Designing a helical minibinder for ribosomal protein mL53

A surface that mixes oily and charged side chains poses a double problem: a binder must cover the oily groups without leaving the charged ones cut off from both water and a partner. This site, on the large ribosomal subunit protein mL53 from a decapod crustacean, spreads such a mixture over a helix, strands and loops.

The target sequence: MALPFLYHGAITRSAGIFSALAKQCSLLSLKPVKKIEFTFDPFAENAVVVRNALDYFHQGKVRDTNPNCVVKTTIVNDRSESTILVKLVDDKKILFKANNLSTLDILVQYNHLVSSKAKAEESADIAKPKLTKSQKKR

The starting binder, 84 residues long: SSEMRKYLERAKRLADKMRSLSEEEIERYDLKVEFWLTFFRMADKFFSSRRVFEVGYKGMMDLMKGKITVDEFERELERAIREQ

Folding the sequences together gives this model.
Amino acid sequence: MALPFLYHGAITRSAGIFSALAKQCSLLSLKPVKKIEFTFDPFAENAVVVRNALDYFHQGKVRDTNPNCVVKTTIVNDRSESTILVKLVDDKKILFKANNLSTLDILVQYNHLVSSKAKAEESADIAKPKLTKSQKKR
Amino acid sequence: SSEMRKYLERAKRLADKMRSLSEEEIERYDLKVEFWLTFFRMADKFFSSRRVFEVGYKGMMDLMKGKITVDEFERELERAIREQ
Repeated sequence: MALPFLYHGAITRSAGIFSALAKQCSLLSLKPVKKIEFTFDPFAENAVVVRNALDYFHQGKVRDTNPNCVVKTTIVNDRSESTILVKLVDDKKILFKANNLSTLDILVQYNHLVSSKAKAEESADIAKPKLTKSQKKR
Repeated sequence: SSEMRKYLERAKRLADKMRSLSEEEIERYDLKVEFWLTFFRMADKFFSSRRVFEVGYKGMMDLMKGKITVDEFERELERAIREQ
């Protein structure tokens, strides 16, 4: 898959894969993230894994989960392995290395390790007394 | 090729904005991210060889430095695409 056209890949044979990608994209949250950095050489063989992930994370609905999160892309020219580094608000770090992962693998693991923390925190907030009178049930 | 030109014009607007803004503003508004995503989306749609990708990458670097116009960049890409 040297340079796939998104429309053709989405339509022809990967409906289950694209449904799974859409599900994982809907779960993405940057709420517990201080910084996320996408590092890749555009000419390296596995760069497409990380640049596709960058595209998903840059979607407006994902960015709106934490507008203050620093999203950085670093373009290199040394053919090194493509990576995604996630620095959480508690300064813990998660590193994804692309050589043995698909974009879907990364999104699944990210949602398990990171987005799940945002959802647990949200549930705890619901249990607390509301602080503003403009909040509505929707 | 009017569709490819839309990508090139968007890249030009982003490059011009980055030259006029501080590093903090560039990062705050995701301008570098959007600049490179514009390139990768264009490449996914129109490029089918490494050579054309190399021409495009060099053109994006020149665009960021203000060394190439959209018209020149489009002509370079169209020539490379015809030869792929």

All structures and binding effects here are computed, so experiments might show something different. Mutations are always in the binder, and each mutant is compared with the parent sequence, the best design so far.

At the start, the binder's third helix lays V33, W36, L37 and F40 against the target, while its D30, R41 and D44 form salt bridges with target R63, D55 and R51, respectively. Its fourth helix gathers F53, E54 and Y57 around target F43.

What happens to binding when the binder carries F40Y/R41Q/F46I? It is predicted to deteriorate sharply. Binder F40 rests on target F40, P42 and R51, where tyrosine must fit an extra hydroxyl, and glutamine cannot keep the salt bridge to target D55. Binder F46 has no steady contact. The mutant cannot be placed reliably, so these costs are inferred.

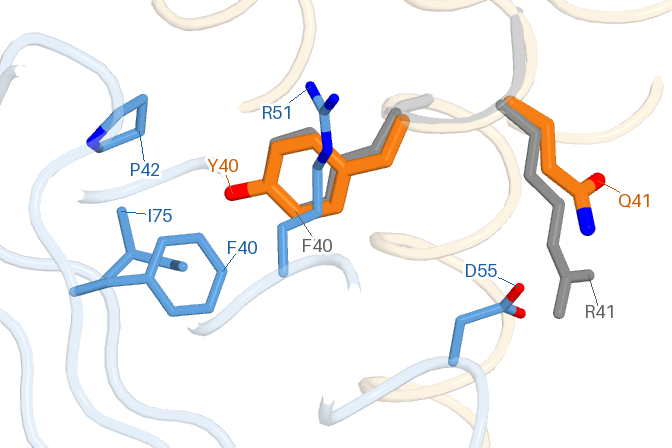
F40Y and R41Q, with old side chains gray and new ones orange, beside target F40, P42, R51, D55 and I75 in blue. Each close-up shows one of several predicted models, with close polar atoms joined by dashes; a bond that most other predictions lack is treated as absent in the text.

Does K32G/V33A/E34Q bind more tightly than the parent sequence? No, predicted binding is far weaker. Binder V33 nestles among target L54, H58, V71 and T73, which alanine only grazes. Glutamine stays against target H58 but loses the hydrogen bond, and glycine may loosen the helix. The binder shifts, gaining polar links to target K72 and the V71 backbone that apparently fail to compensate.

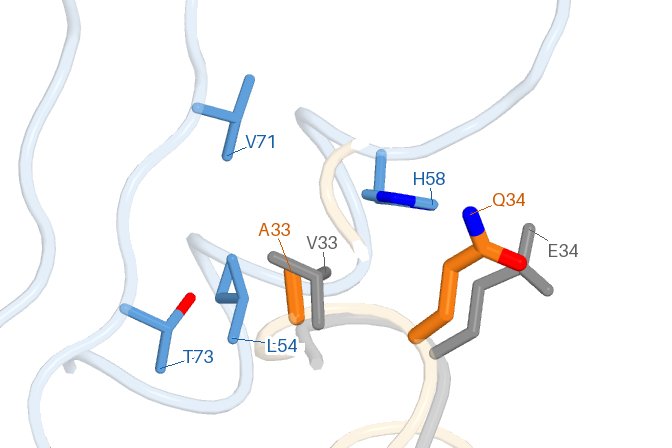
V33A and E34Q beside target L54, H58, V71 and T73.

Does E34D/R41H/F53M leave binding better or worse? Worse, by prediction. Aspartate keeps the hydrogen bond to target H58 but no longer lies against it, histidine trades the salt bridge to target D55 for a hydrogen bond, and methionine holds target F43 while losing P42. The binder shifts and its F40 reaches target I75, but each replacement does only part of the old job.

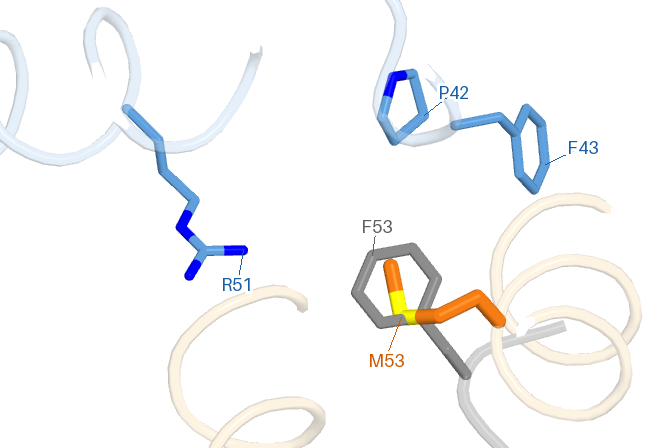
F53M beside target P42, F43 and R51.

Is V33A/D44E/F53V a weaker or stronger partner? Much weaker in the prediction, with no dependable bound structure. Two mutations remove nonpolar bulk, beside target L54 and over target P42 and F43. Glutamate keeps the charge that pairs with target R51, though its extra length may misplace it.

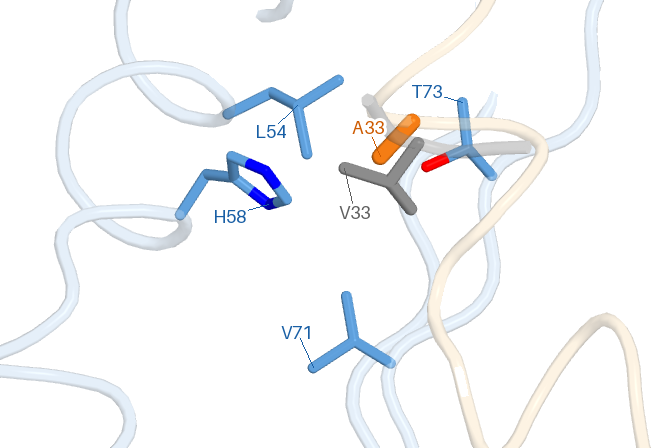
V33A beside target L54, H58, V71 and T73.

Does F40L/E54Q/Y57E raise binding? No, it greatly lowers predicted binding and leaves the binder's position uncertain. The binder gives up one aromatic ring against target F40 and P42 and another against target F43 and I75. Glutamate is probably a poor cover for that oily surface, since burying a charge is costly.

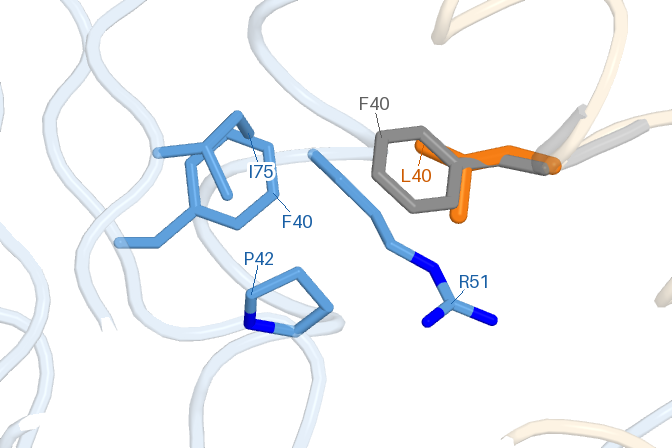
F40L, overlaid on the parent's pose, beside target F40, P42, R51 and I75.

Does R41A/F47S/E54R show enhanced affinity? No, computed affinity is greatly diminished, and no clear complex emerges. Alanine removes the salt bridge to target D55, while arginine reverses the charge beside target F43 and might repel target R79. Binder F47 has no steady contact, so the part played by serine is unclear.

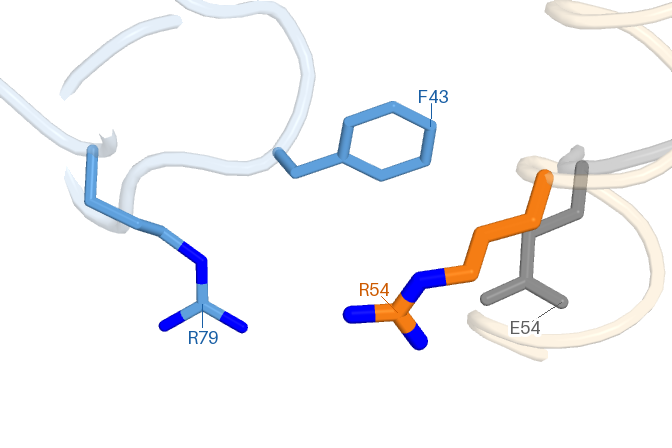
E54R beside target F43 and R79.

How does binding respond to L37F/F53L/E54A? It is expected to fall steeply. Binder L37 fits against target L54, D55 and H58, where phenylalanine may be too bulky, and the other mutations shrink side chains covering target F43. Without a trustworthy bound structure, crowding and lost coverage are both plausible.

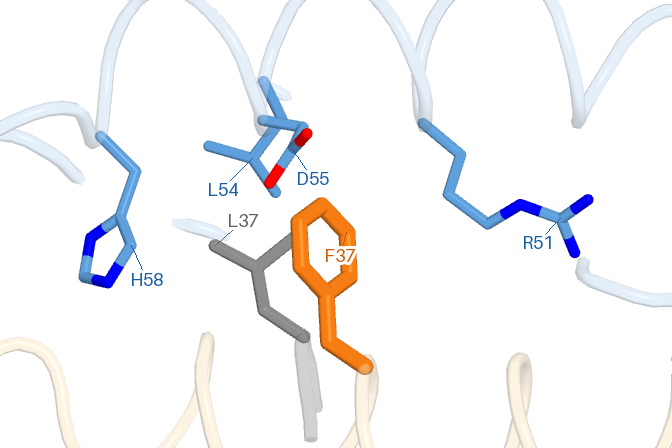
L37F beside target R51, L54, D55 and H58.

Does R28D/K32Y/F47Q hold the target more tightly than the parent sequence? Yes, it is predicted to. Binder K32 only brushes target T73, whereas tyrosine lies against both T73 and I75, offering a broad ring to the strand. Glutamine reaches target H8, and binder position 28 still has no steady contact. As the binder shifts, its Y29 settles on target V70 and K72, while its E27 and V33 leave target V70 and V71, respectively. No single mutation can take the credit, and all three enter the parent sequence.

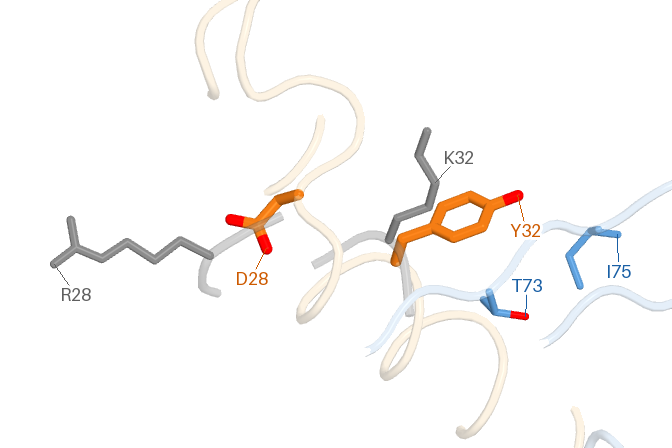
K32Y and R28D shown with target T73 and I75.

Is binding better or worse with Y29I/D30E/F40V? Far worse in the model, which cannot settle the binder's position. Isoleucine removes the ring against target V70 and K72, and glutamate lengthens the acid paired with target R63. Valine is probably too short to span target F40, P42 and R51.

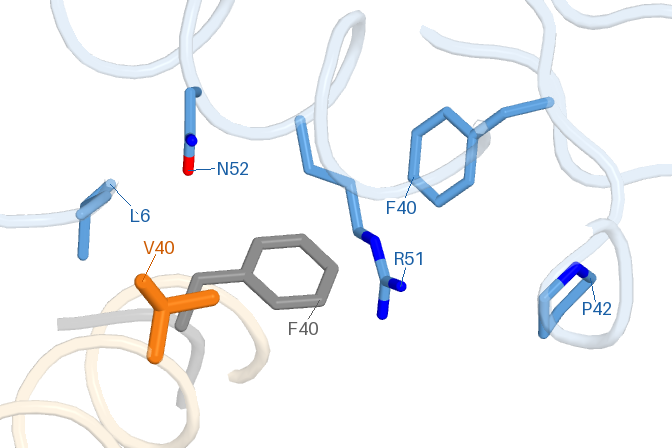
F40V beside target L6, F40, P42, R51 and N52.

Does Y32K/F40Y/E54K make a stronger or weaker partner? A much weaker one, as computed, with no reliable placement. It removes the ring on target T73 and I75 and reverses a charge beside target F43. F40Y again accompanies a loss, hinting that a hydroxyl is unwelcome near target P42, although its effect is not isolated.

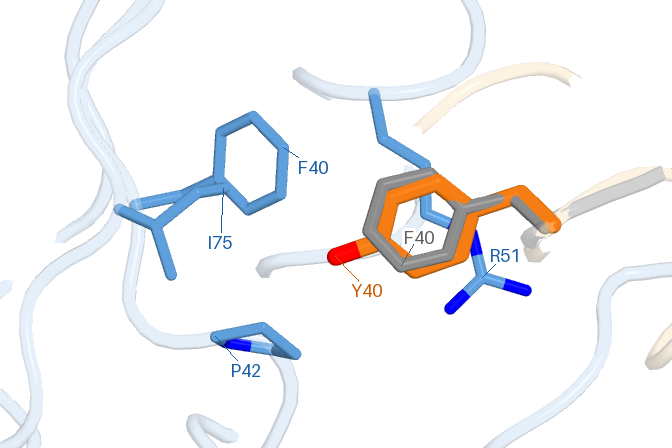
F40Y, overlaid on the parent's pose, beside target F40, P42, R51 and I75.

Does binding rise with E27R/D30E/L37F? No, predicted binding drops heavily, and the bound arrangement is unresolved. Binder E27 has no steady contact here. The likelier causes are a longer acid disturbing the salt bridge to target R63 and a rigid ring crowding target L54, D55 and H58.

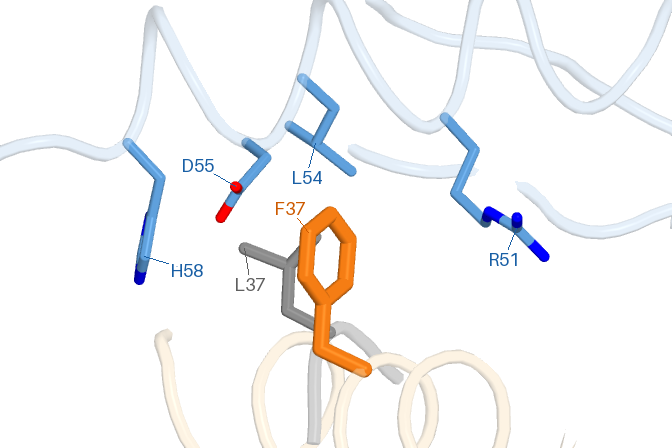
L37F beside target R51, L54, D55 and H58.

Is affinity enhanced by Y32E/R41E/R50P? No, modelled affinity is far lower, with no convincing complex. One glutamate replaces the ring on target T73 and I75, and the other faces target D55 with a like charge. In this parent, binder R50 hydrogen bonds to target Y7; proline cannot do that and may also distort the fourth helix.

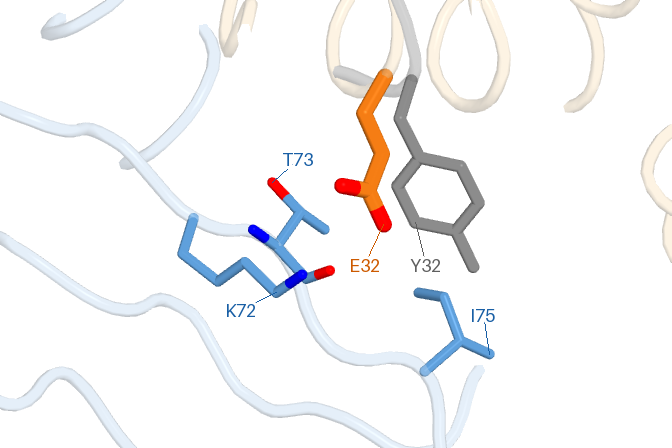
Y32E beside target K72, T73 and I75.

What becomes of binding with L37H/F53M/E54Q? It is predicted to weaken greatly, and the binder finds no definite position. Histidine brings a polar ring to the spot where leucine meets target L54, D55 and H58. Flexible methionine may cover target Y7, P42 and F43 less well than the flat ring of binder F53.

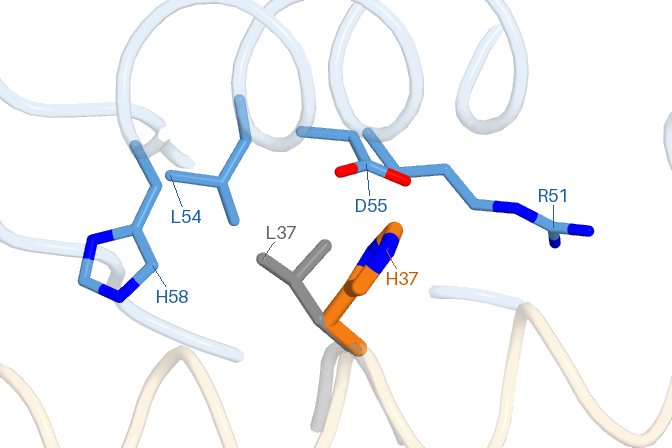
L37H, overlaid on the parent's pose, beside target R51, L54, D55 and H58.

Does Y32F/Q47N/F53L bind more tightly than the parent sequence? No, computed binding is much weaker, and the new contacts are uncertain. Each change looks mild: a hydroxyl lost near target T73, a shorter amide at target H8, and leucine for a ring at target Y7, P42 and F43. Similar chemistry may be insufficient when reach and shape change.

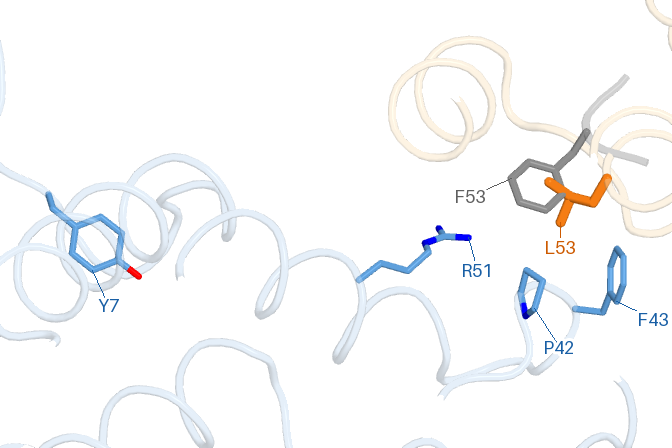
F53L beside target Y7, P42, F43 and R51.

Does R41V/Q47L/F53S leave the binder better or worse off? Far worse, by prediction, with no secure placement. Valine cannot pair with target D55, and leucine removes the polar group beside target H8. Small, polar serine probably leaves target Y7, P42 and F43 poorly covered.

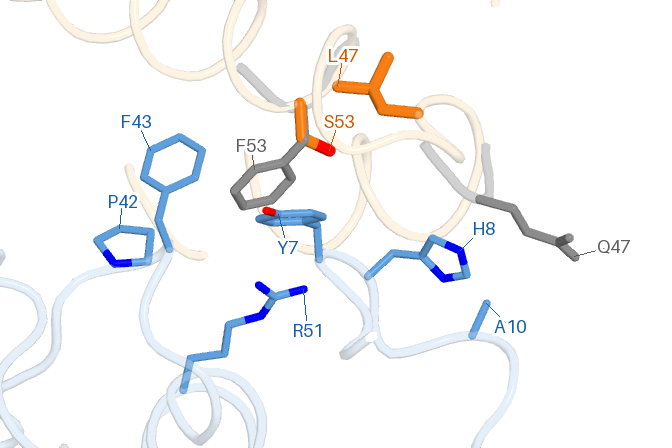
F53S and Q47L, overlaid on the parent's pose, beside target Y7, H8, A10, P42, F43 and R51.

Is S22P/Y29T/E83Q a weaker or stronger partner? Stronger, the prediction suggests. Threonine gives up the tyrosine's contacts with target V70 and K72, while neighbouring binder D28 gains a salt bridge to that lysine, perhaps because the ring is out of the way. Binder positions 22 and 83 have no steady contact before or after, so contacts cannot explain any contribution from them. All three mutations join the parent sequence.

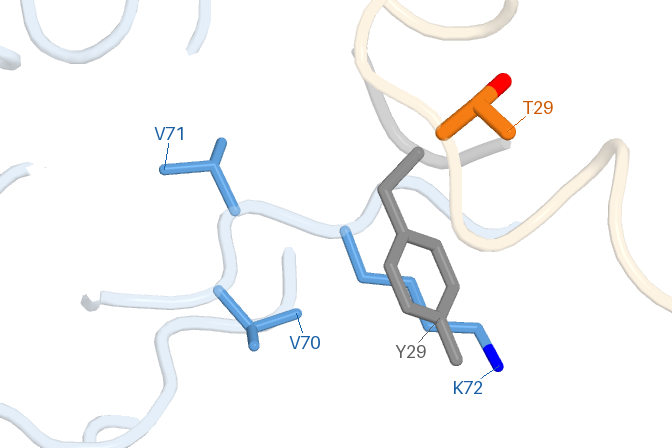
Y29T beside target V70, V71 and K72.

Does A43L/D44E/Y57K raise binding? No, expected binding is far lower, and the complex is poorly defined. Binder D44 now both pairs with target R51 and hydrogen bonds to the backbone of target G9, a geometry that a longer acid may miss. Leucine might crowd target H8, and lysine replaces the ring over target P42, F43 and I75.

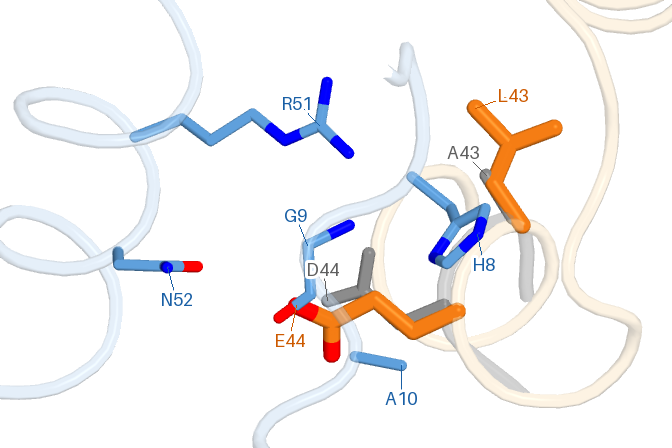
D44E and A43L, overlaid on the parent's pose, beside target H8, G9, A10, R51 and N52.

Does E27Q/D44A/S48Q show higher affinity than the parent sequence? No, predicted affinity is much diminished. Alanine loses both the salt bridge to target R51 and the hydrogen bond to target G9, and binder Q47 comes away from target H8. Both new glutamines only skim the target, like the residues they replace, so the lost aspartate is the likeliest cause.

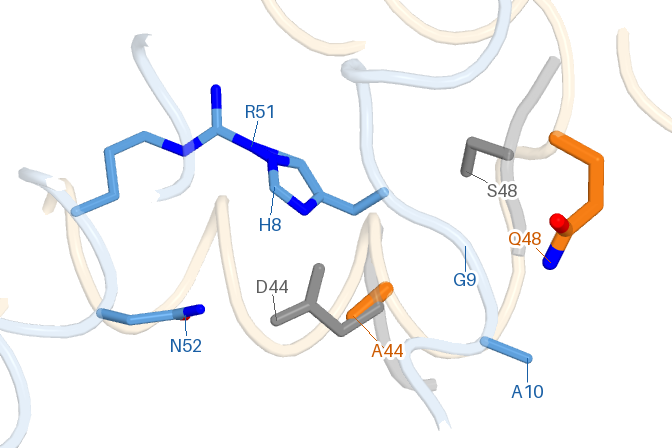
D44A and S48Q beside target H8, G9, A10, R51 and N52.

The best design overall carries S22P/R28D/Y29T/K32Y/F47Q/E83Q. It is predicted to bind far better than the starting binder, through a confidently modelled interface.

Its sequence: SSEMRKYLERAKRLADKMRSLPEEEIEDTDLYVEFWLTFFRMADKFQSSRRVFEVGYKGMMDLMKGKITVDEFERELERAIRQQ

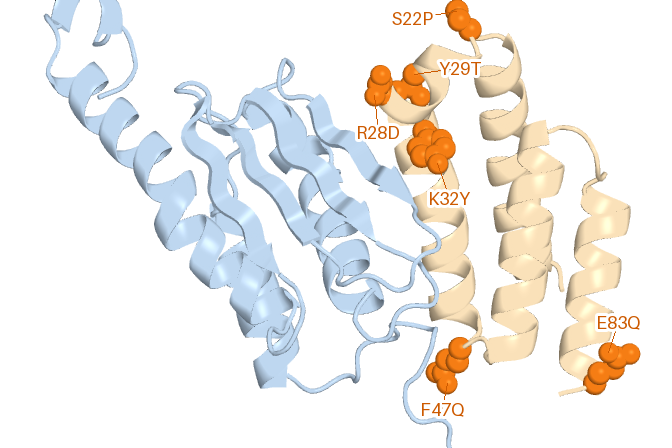
The whole final complex, with the target pale blue, the binder pale orange and side chains that differ from the start as orange spheres.

The predictions favor a closely fitted nonpolar core, although the grouped mutations make each position's preference an inference. On the binder, that means medium aliphatic V33 and L37 against target L54 and H58, W36 on target I75, and F40 against target F40, P42 and R51. It also means aromatic F53 and Y57 over target P42 and F43, and Y32 on target T73.

Around this core, they favor complementary charges of suitable length: binder D28, D30, R41 and D44 facing target K72, R63, D55 and R51, respectively. Polar binder residues E34, Q47 and R50 complete the rim at target H58, H8 and Y7. The changes to avoid, by these predictions, are shrinking the core side chains or making them polar, putting a ring at binder position 37, and removing, reversing or lengthening the charged side chains that form salt bridges.